The target is a thioesterase domain-containing protein from Gammaproteobacteria.

Target sequence: MLDVNPVYFPDVESTEWMAMPMPPGDSFDARLDPFQLRKVANGKAEALFDTNTGCQNAQNGFHGGYLAVRAEQVIYLPLFVNRSVAFGRVVTIDLTLQYVAGGTIGLPLLAEVELIHETGRMGFTRGVLKQDDRVLTSFTATLRKLPES

Starting minibinder: GKVIIKPESLKAIEEAYKNMKEFEKAYGGTYTFEEQVHYIKVYIYLMAPEIPVTEEEIKEFLREQ

Predicted structure:
């Protein structure tokens, strides 16, 4: 069992959720609200986002760009939990989303993401963003693994 | 304190630490001590979960850096 019941787990007794380390300094990702992640299996991960009015569109639903950013943050996770690449060693070639339903601002947003396939240089992942049983967005991604060094 | 870092823990921590320092360099920033502990924990949780590294071992390693 992973013994990471420390102060940086923000009181989540599930113990499997960990805060994703954000980049140090001033960067795009560091300006976003932090989120939690957990490994489900090799090549399969989940992420959990708190939401607030900063995520909304003109219809009091989720801004599509916000959902796209959160999808982009999580499409790499299957490669990490499959031990395929180190943090920061992958870039996005393609991210395609389908906005299939509206959601409720203020309720947690869950990402479920999994590895479809990988080669020495490429990764292919897919996932959904959902609230409870309601799928809001589905997505697929093509990722390129950067060489080490 | 006097925390003995097991050899298998040391290897995992060193790999995580190296990745963390590359990440700092890439973004031009530095993590605080507590952020470094967290980064290394998450890295090991994701990349080497079979190795039972303790927080105390991570902290001892970092104090020596």

Every structure and every effect on binding described here is a computer prediction, not a laboratory measurement.

What does H38N, in the binder's second helix, do to the starting design, which serves as the template until a mutant beats it?

Result: The two are about level in silico, so the template stays. Asparagine keeps the histidine's hydrogen bond to the backbone of target A19 but no longer rests against that residue, and binder Y43 loses touch with target F87. A small polar side chain seems to be enough at position 38.

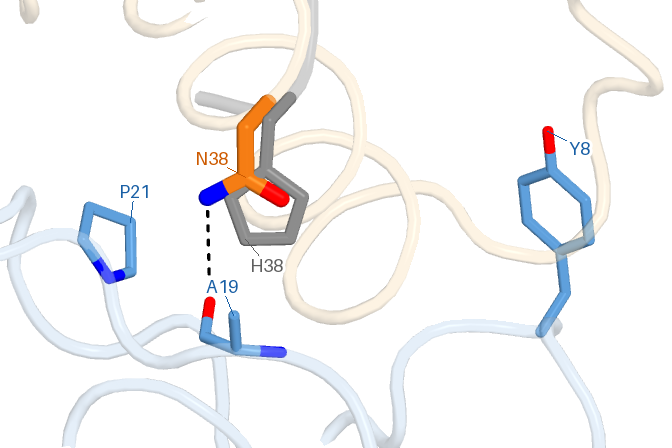
H38N beside target Y8, A19 and P21, with the old side chain in gray, the new one in orange and target residues in blue. Only one of the repeated predictions is pictured each time, with dashes for its possible hydrogen bonds; some don't hold up in repeat predictions, and the text doesn't count them.

What happens with E50G, in the loop after the binder's second helix?

Result: The mutant underperforms badly in silico. Binder E50 forms a salt bridge with target R83, whereas the glycine version cannot be placed reliably on the target. Losing the charge pair is the likely cause, though a more flexible loop may add to it.

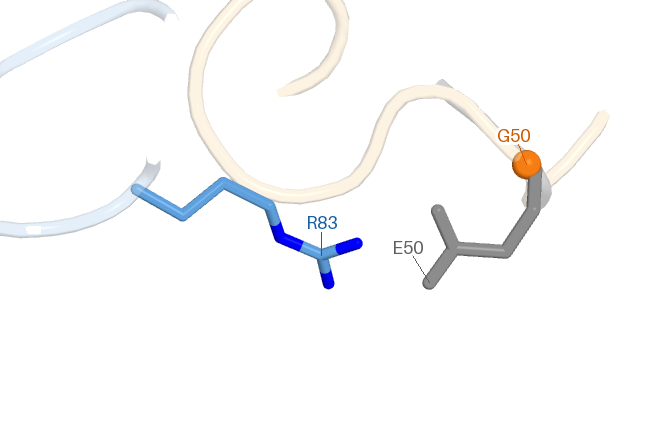
E50G, overlaid on the template's pose, near target R83.

How does the binder fare with E24H/K41R/M47I, spread over its first and second helices?

Result: It underperforms by a wide margin in silico, with no dependable binding mode. In the template, E24 and K41 only graze target P24 and M18, respectively, while M47 lies against target F80, R83 and V85. Replacing that flexible methionine with a branched side chain is one suspect, but the swaps are not tested separately.

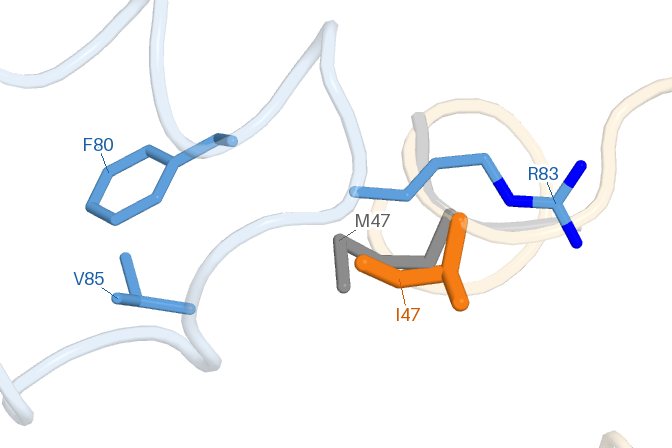
M47I on the template's pose, with target F80, R83 and V85.

And G29N, in the loop between those two helices?

Result: In silico it underperforms severely, and its position on the target becomes uncertain. Binder G29 hardly meets target P24, so contacts do not explain the loss. Glycine can adopt backbone angles that strain most other residues, and this turn may depend on that freedom.

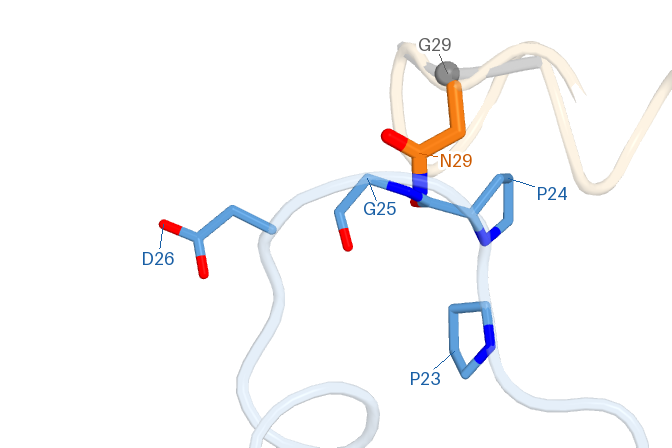
G29N superimposed on the template's pose, beside target P23, P24, G25 and D26.

What comes of F23R/Y31H/E50K, which alters the binder's first helix and two loops?

Result: This mutant greatly underperforms in silico and yields no trustworthy complex. In the template, F23 covers target P23, P24 and F87, and Y31 touches P24 while hydrogen bonding to the backbone of target M22. Arginine would bring charge to a nonpolar patch, and lysine at 50 would face the like charge of target R83. Either could hurt, as could the shorter reach of histidine at 31.

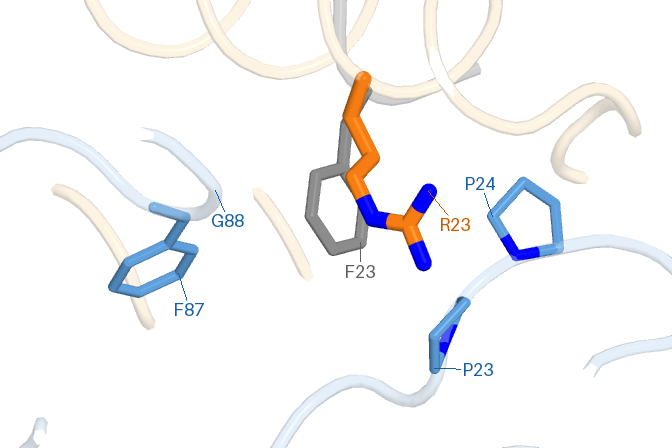
F23R placed on the template's pose, among target P23, P24, F87 and G88.

What does one extra carbon do in V42L, on the binder's second helix?

Result: The mutant underperforms in silico. Valine sits against target M18 and P21, and leucine keeps both while also reaching M20, L37 and F87. Touching more residues need not mean fitting better, and the larger side chain may crowd the place where the helix settles.

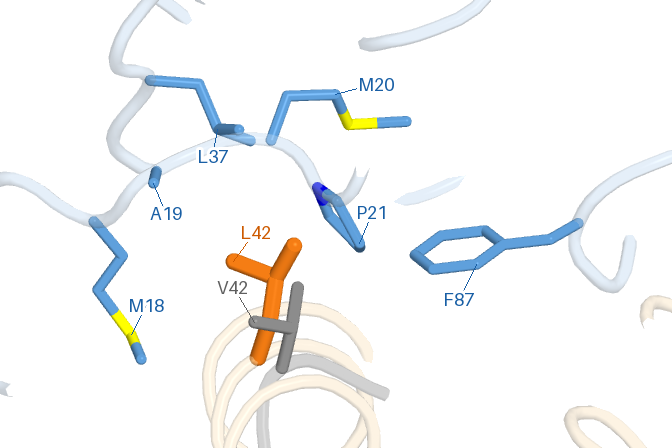
V42L with target M18, A19, M20, P21, L37 and F87.

Suppose the same helix takes H38N/L46I/M47Q: what follows?

Result: The mutant outperforms the starting design in silico and becomes the template, carrying all three swaps forward. Binder N38 retains the hydrogen bond to target A19. Position 46 moves from target L37 and F87 to M18, F80 and V81. Glutamine at 47 gives up methionine's contacts with target R83, stays against F80, and hydrogen bonds to the backbone of F80 and V85. Meanwhile, binder Y45 lets go of target K39.

Since H38N alone changes little, the gain probably comes from position 46, 47 or both. Glutamine plausibly suits this spot because it is about as long as methionine and its amide can pair with exposed backbone.

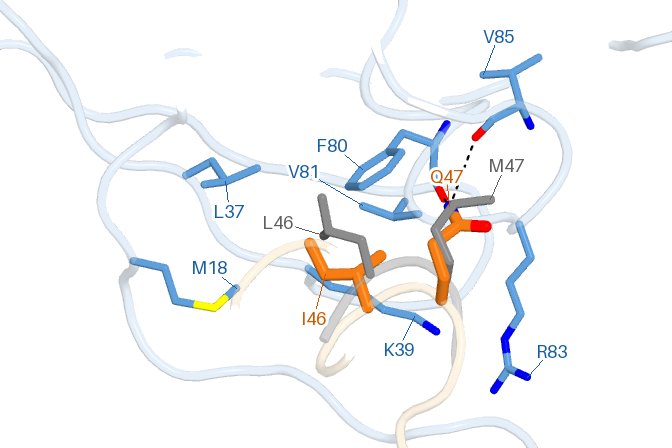
L46I/M47Q amid target M18, L37, K39, F80, V81, R83 and V85.

How does this template respond to N19F/Y27V/V42I, across its first two helices?

Result: The mutant underperforms heavily in silico, and no reliable arrangement emerges. Phenylalanine cannot reproduce the hydrogen bond from binder N19 to the backbone of target F87. Valine lacks the broad ring that Y27 lays over target P23, P24 and S27, and isoleucine at 42 adds bulk near target M18, P21 and F87. Any of these could contribute.

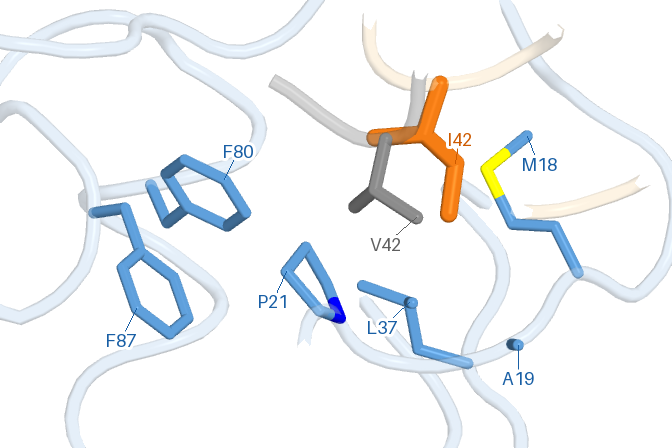
V42I surrounded by target M18, A19, P21, L37, F80 and F87.

What does the loop swap G29N do on the current template?

Result: Once again it underperforms sharply in silico, leaving the binder without a credible placement. The glycine still only brushes target P24, so the repeat supports a role in shaping the binder's loop.

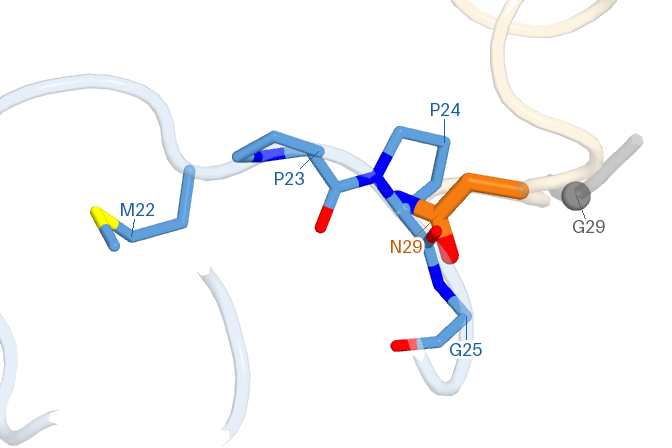
G29N overlaid on the template's pose, next to target M22, P23, P24 and G25.

What about E24W, in the binder's first helix?

Result: The mutant underperforms by a long way in silico, and the complex cannot be modelled with confidence. Binder E24 makes only glancing contact with target P24, which leaves the loss unexplained. Perhaps an exposed, helix-friendly glutamate supports the fold or charge balance in a way a large aromatic cannot.

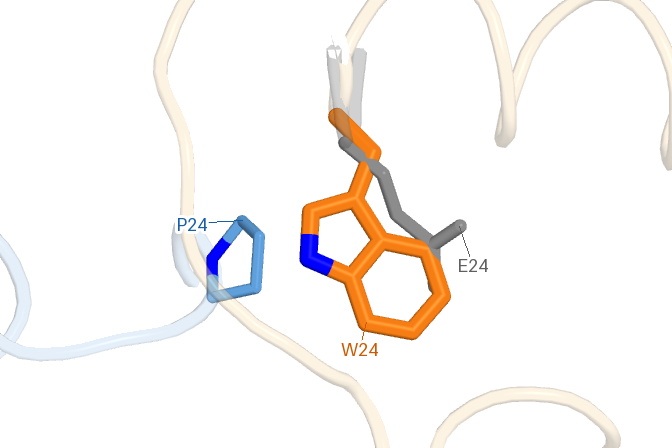
E24W on the template's pose, close to target P24.

How does trading an acid for its amide play out in the binder loop swap E50Q?

Result: In silico, the mutant underperforms drastically and finds no convincing position. Glutamine keeps glutamate's size and can still hydrogen bond, but it cannot form the salt bridge with target R83. Together with E50G, this points to the negative charge itself as what matters.

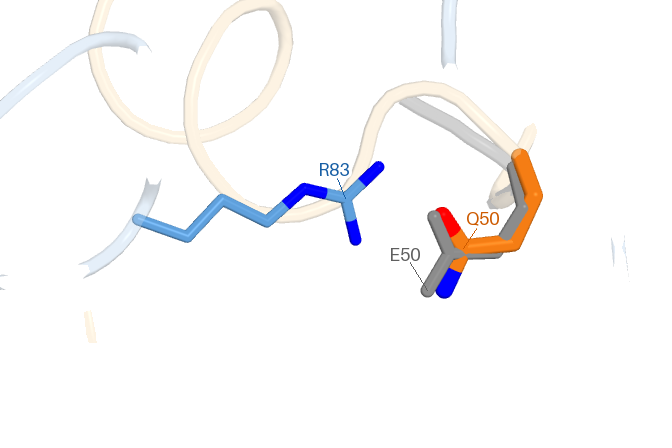
E50Q superimposed on the template's pose, with target R83.

Where does E24I/N38L/I46V, in the binder's first two helices, leave the design?

Result: It strongly underperforms in silico, with its docking unresolved. Leucine at 38 has no polar group for the backbone of target A19, and valine at 46 has less reach toward target M18, F80 and V81. Binder E24 is also replaced, as in other poorly faring mutants, so no single swap can be blamed.

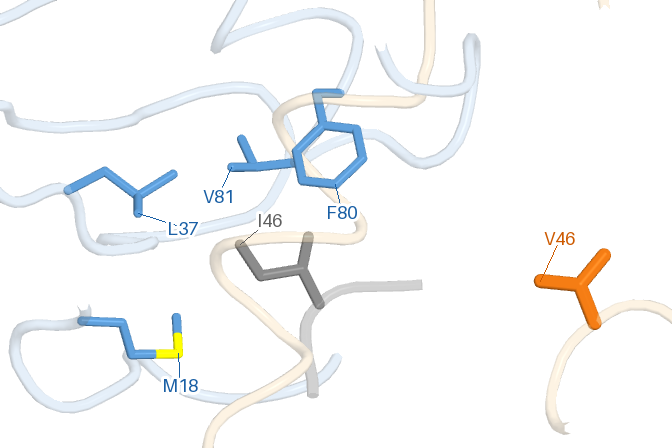
I46V placed on the template's pose, near target M18, L37, F80 and V81.

What is the effect of Y43I, an aromatic-to-aliphatic swap in the binder's second helix?

Result: It outperforms the template in silico and is carried forward. Tyrosine touches target F87, while isoleucine touches both F80 and F87. Neighbouring binder V42 gains contact with target L37 and F80, although binder N19 loses its hydrogen bond to F87. The smaller nonpolar side chain may let the helix settle more snugly on the target's aromatic rings.

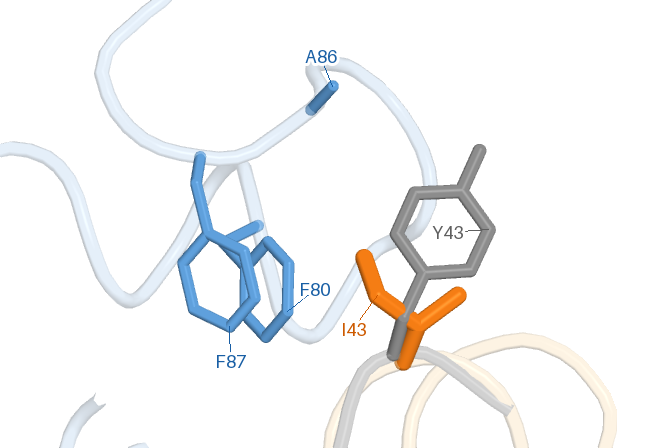
Y43I beside target F80, A86 and F87.

What happens when Y27L/Y39R/P49W changes both of those helices and the loop beyond them?

Result: The mutant underperforms steeply in silico, and its binding geometry is uncertain. In the template, Y27 lies over target P23, P24 and S27, Y39 meets target P21 and F87, and P49 rests on target R83. Aromatic rings pair well with prolines, so removing the tyrosines could be costly, but so could the added charge or the loss of a loop-stiffening proline.

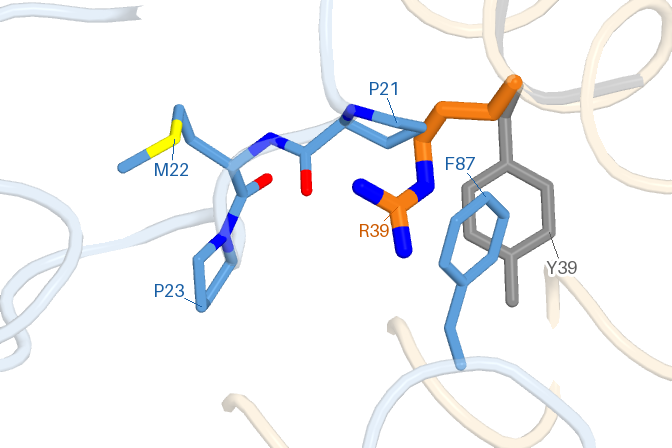
Y39R overlaid on the template's pose, with target P21, M22, P23 and F87.

And F23M, which exchanges a ring for a flexible chain in the binder's first helix?

Result: In silico the mutant outperforms the template and takes its place. Methionine keeps phenylalanine's contact with target F87 but leaves P23 and P24. Binder Y31 now reaches target P23, and binder N19 regains its hydrogen bond to the backbone of F87. A pliable side chain that remains nonpolar seems to give its neighbours room to fit.

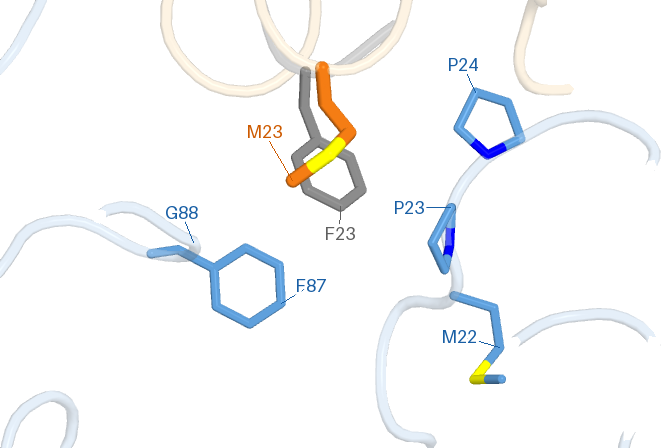
F23M among target M22, P23, P24, F87 and G88.

How does the binder's second helix take Y39I/V42L/I43W?

Result: The mutant underperforms markedly in silico, far enough that no placement can be trusted. Position 39 loses the ring that meets target P21 and F87, while 42 and 43 grow on the face presented to target M18, P21, F80 and F87. Crowding would agree with the V42L and Y43I results, though this combination cannot establish it.

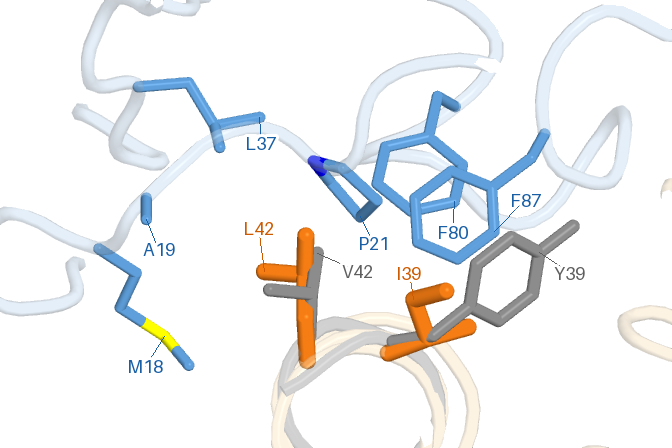
Y39I/V42L with target M18, A19, P21, L37, F80 and F87.

What does G29S/N38Y/I43Q do, in the binder's connecting loop and second helix?

Result: It underperforms severely in silico, and the binder sits differently on the target. Binder S29 skims target W17 and Q36 instead of P24. Binder Y38 exchanges the hydrogen bond to A19 for packing against target V7, F9, P10, M18 and F80, while Q43 leaves target F87 and scarcely reaches P21 and M22. The new contacts apparently fail to make up for the old arrangement, and which swap drives the move is unknown.

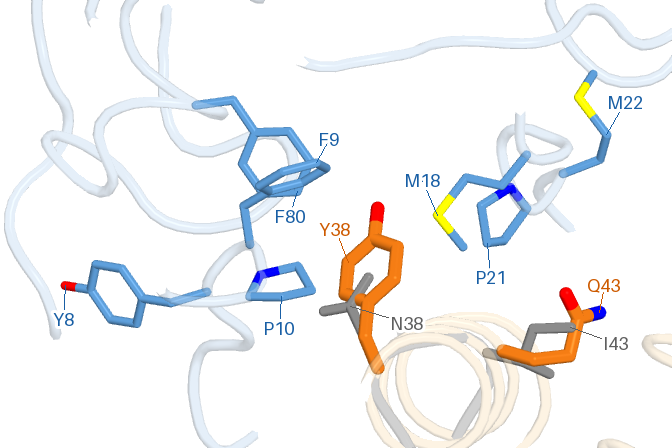
N38Y/I43Q, with the old binder laid onto the new pose, near target Y8, F9, P10, M18, P21, M22 and F80.

What follows from T30V, in that same connecting loop?

Result: The mutant roughly matches the template in silico and is not adopted. Threonine and valine have similar shapes, and each only grazes target P24, so the hydroxyl appears to matter little.

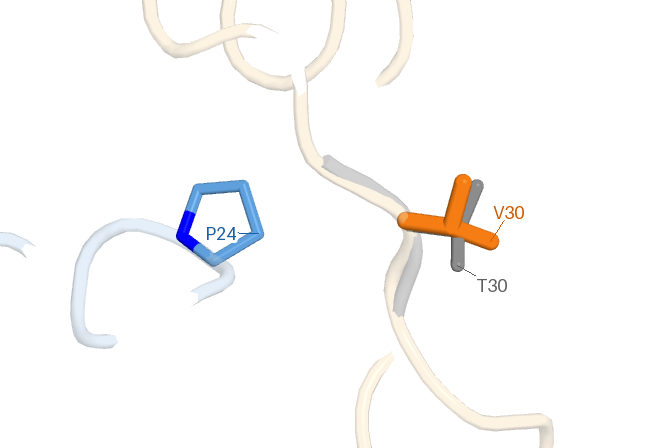
T30V next to target P24.

How does E22N, in the binder's first helix, compare?

Result: Performance in silico is essentially unchanged, and the template keeps its glutamate. Both side chains hydrogen bond to target S149, which suggests that this contact needs a polar group but no charge.

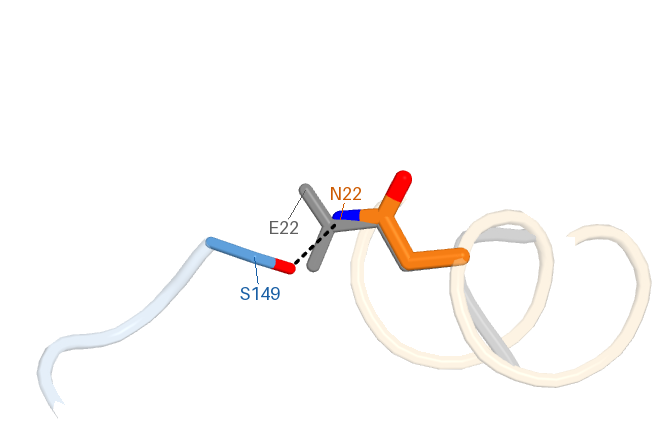
E22N beside target S149.

The best design overall carries F23M/H38N/Y43I/L46I/M47Q. It far outperforms the starting design in silico, and its interface is predicted with confidence.

Final sequence: GKVIIKPESLKAIEEAYKNMKEMEKAYGGTYTFEEQVNYIKVIIYIQAPEIPVTEEEIKEFLREQ

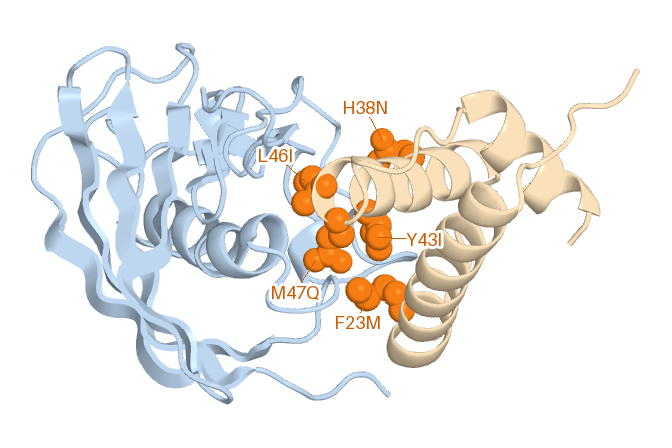
The whole final complex, with the target in pale blue, the binder in pale orange and side chains that differ from the start as orange spheres.

So what does this target want from a binder? The predictions favor compact, branched side chains at binder V42, I43 and I46, facing the nonpolar surface of target M18, P21, F80, V81 and F87. Flexible binder M23 also meets F87, while binder Y27, Y31 and Y39 cover the target's prolines P21, P23 and P24. Those tyrosines are changed only in combinations, so their individual worth is uncertain.

Around that core, the predictions favor polar groups that pair with the target's backbone: binder N19 with F87, Y31 with M22, N38 with A19, and Q47 with F80 and V85. They strongly favor a negative charge at binder position 50, opposite target R83.

The modelled results argue against removing that charge, enlarging binder V42, or replacing binder G29 or E24, even though the last two hardly touch the target. Conservative swaps at binder positions 22, 30 and 38 appear to be tolerated, while on the nonpolar face a close fit seems to count for more than bulk.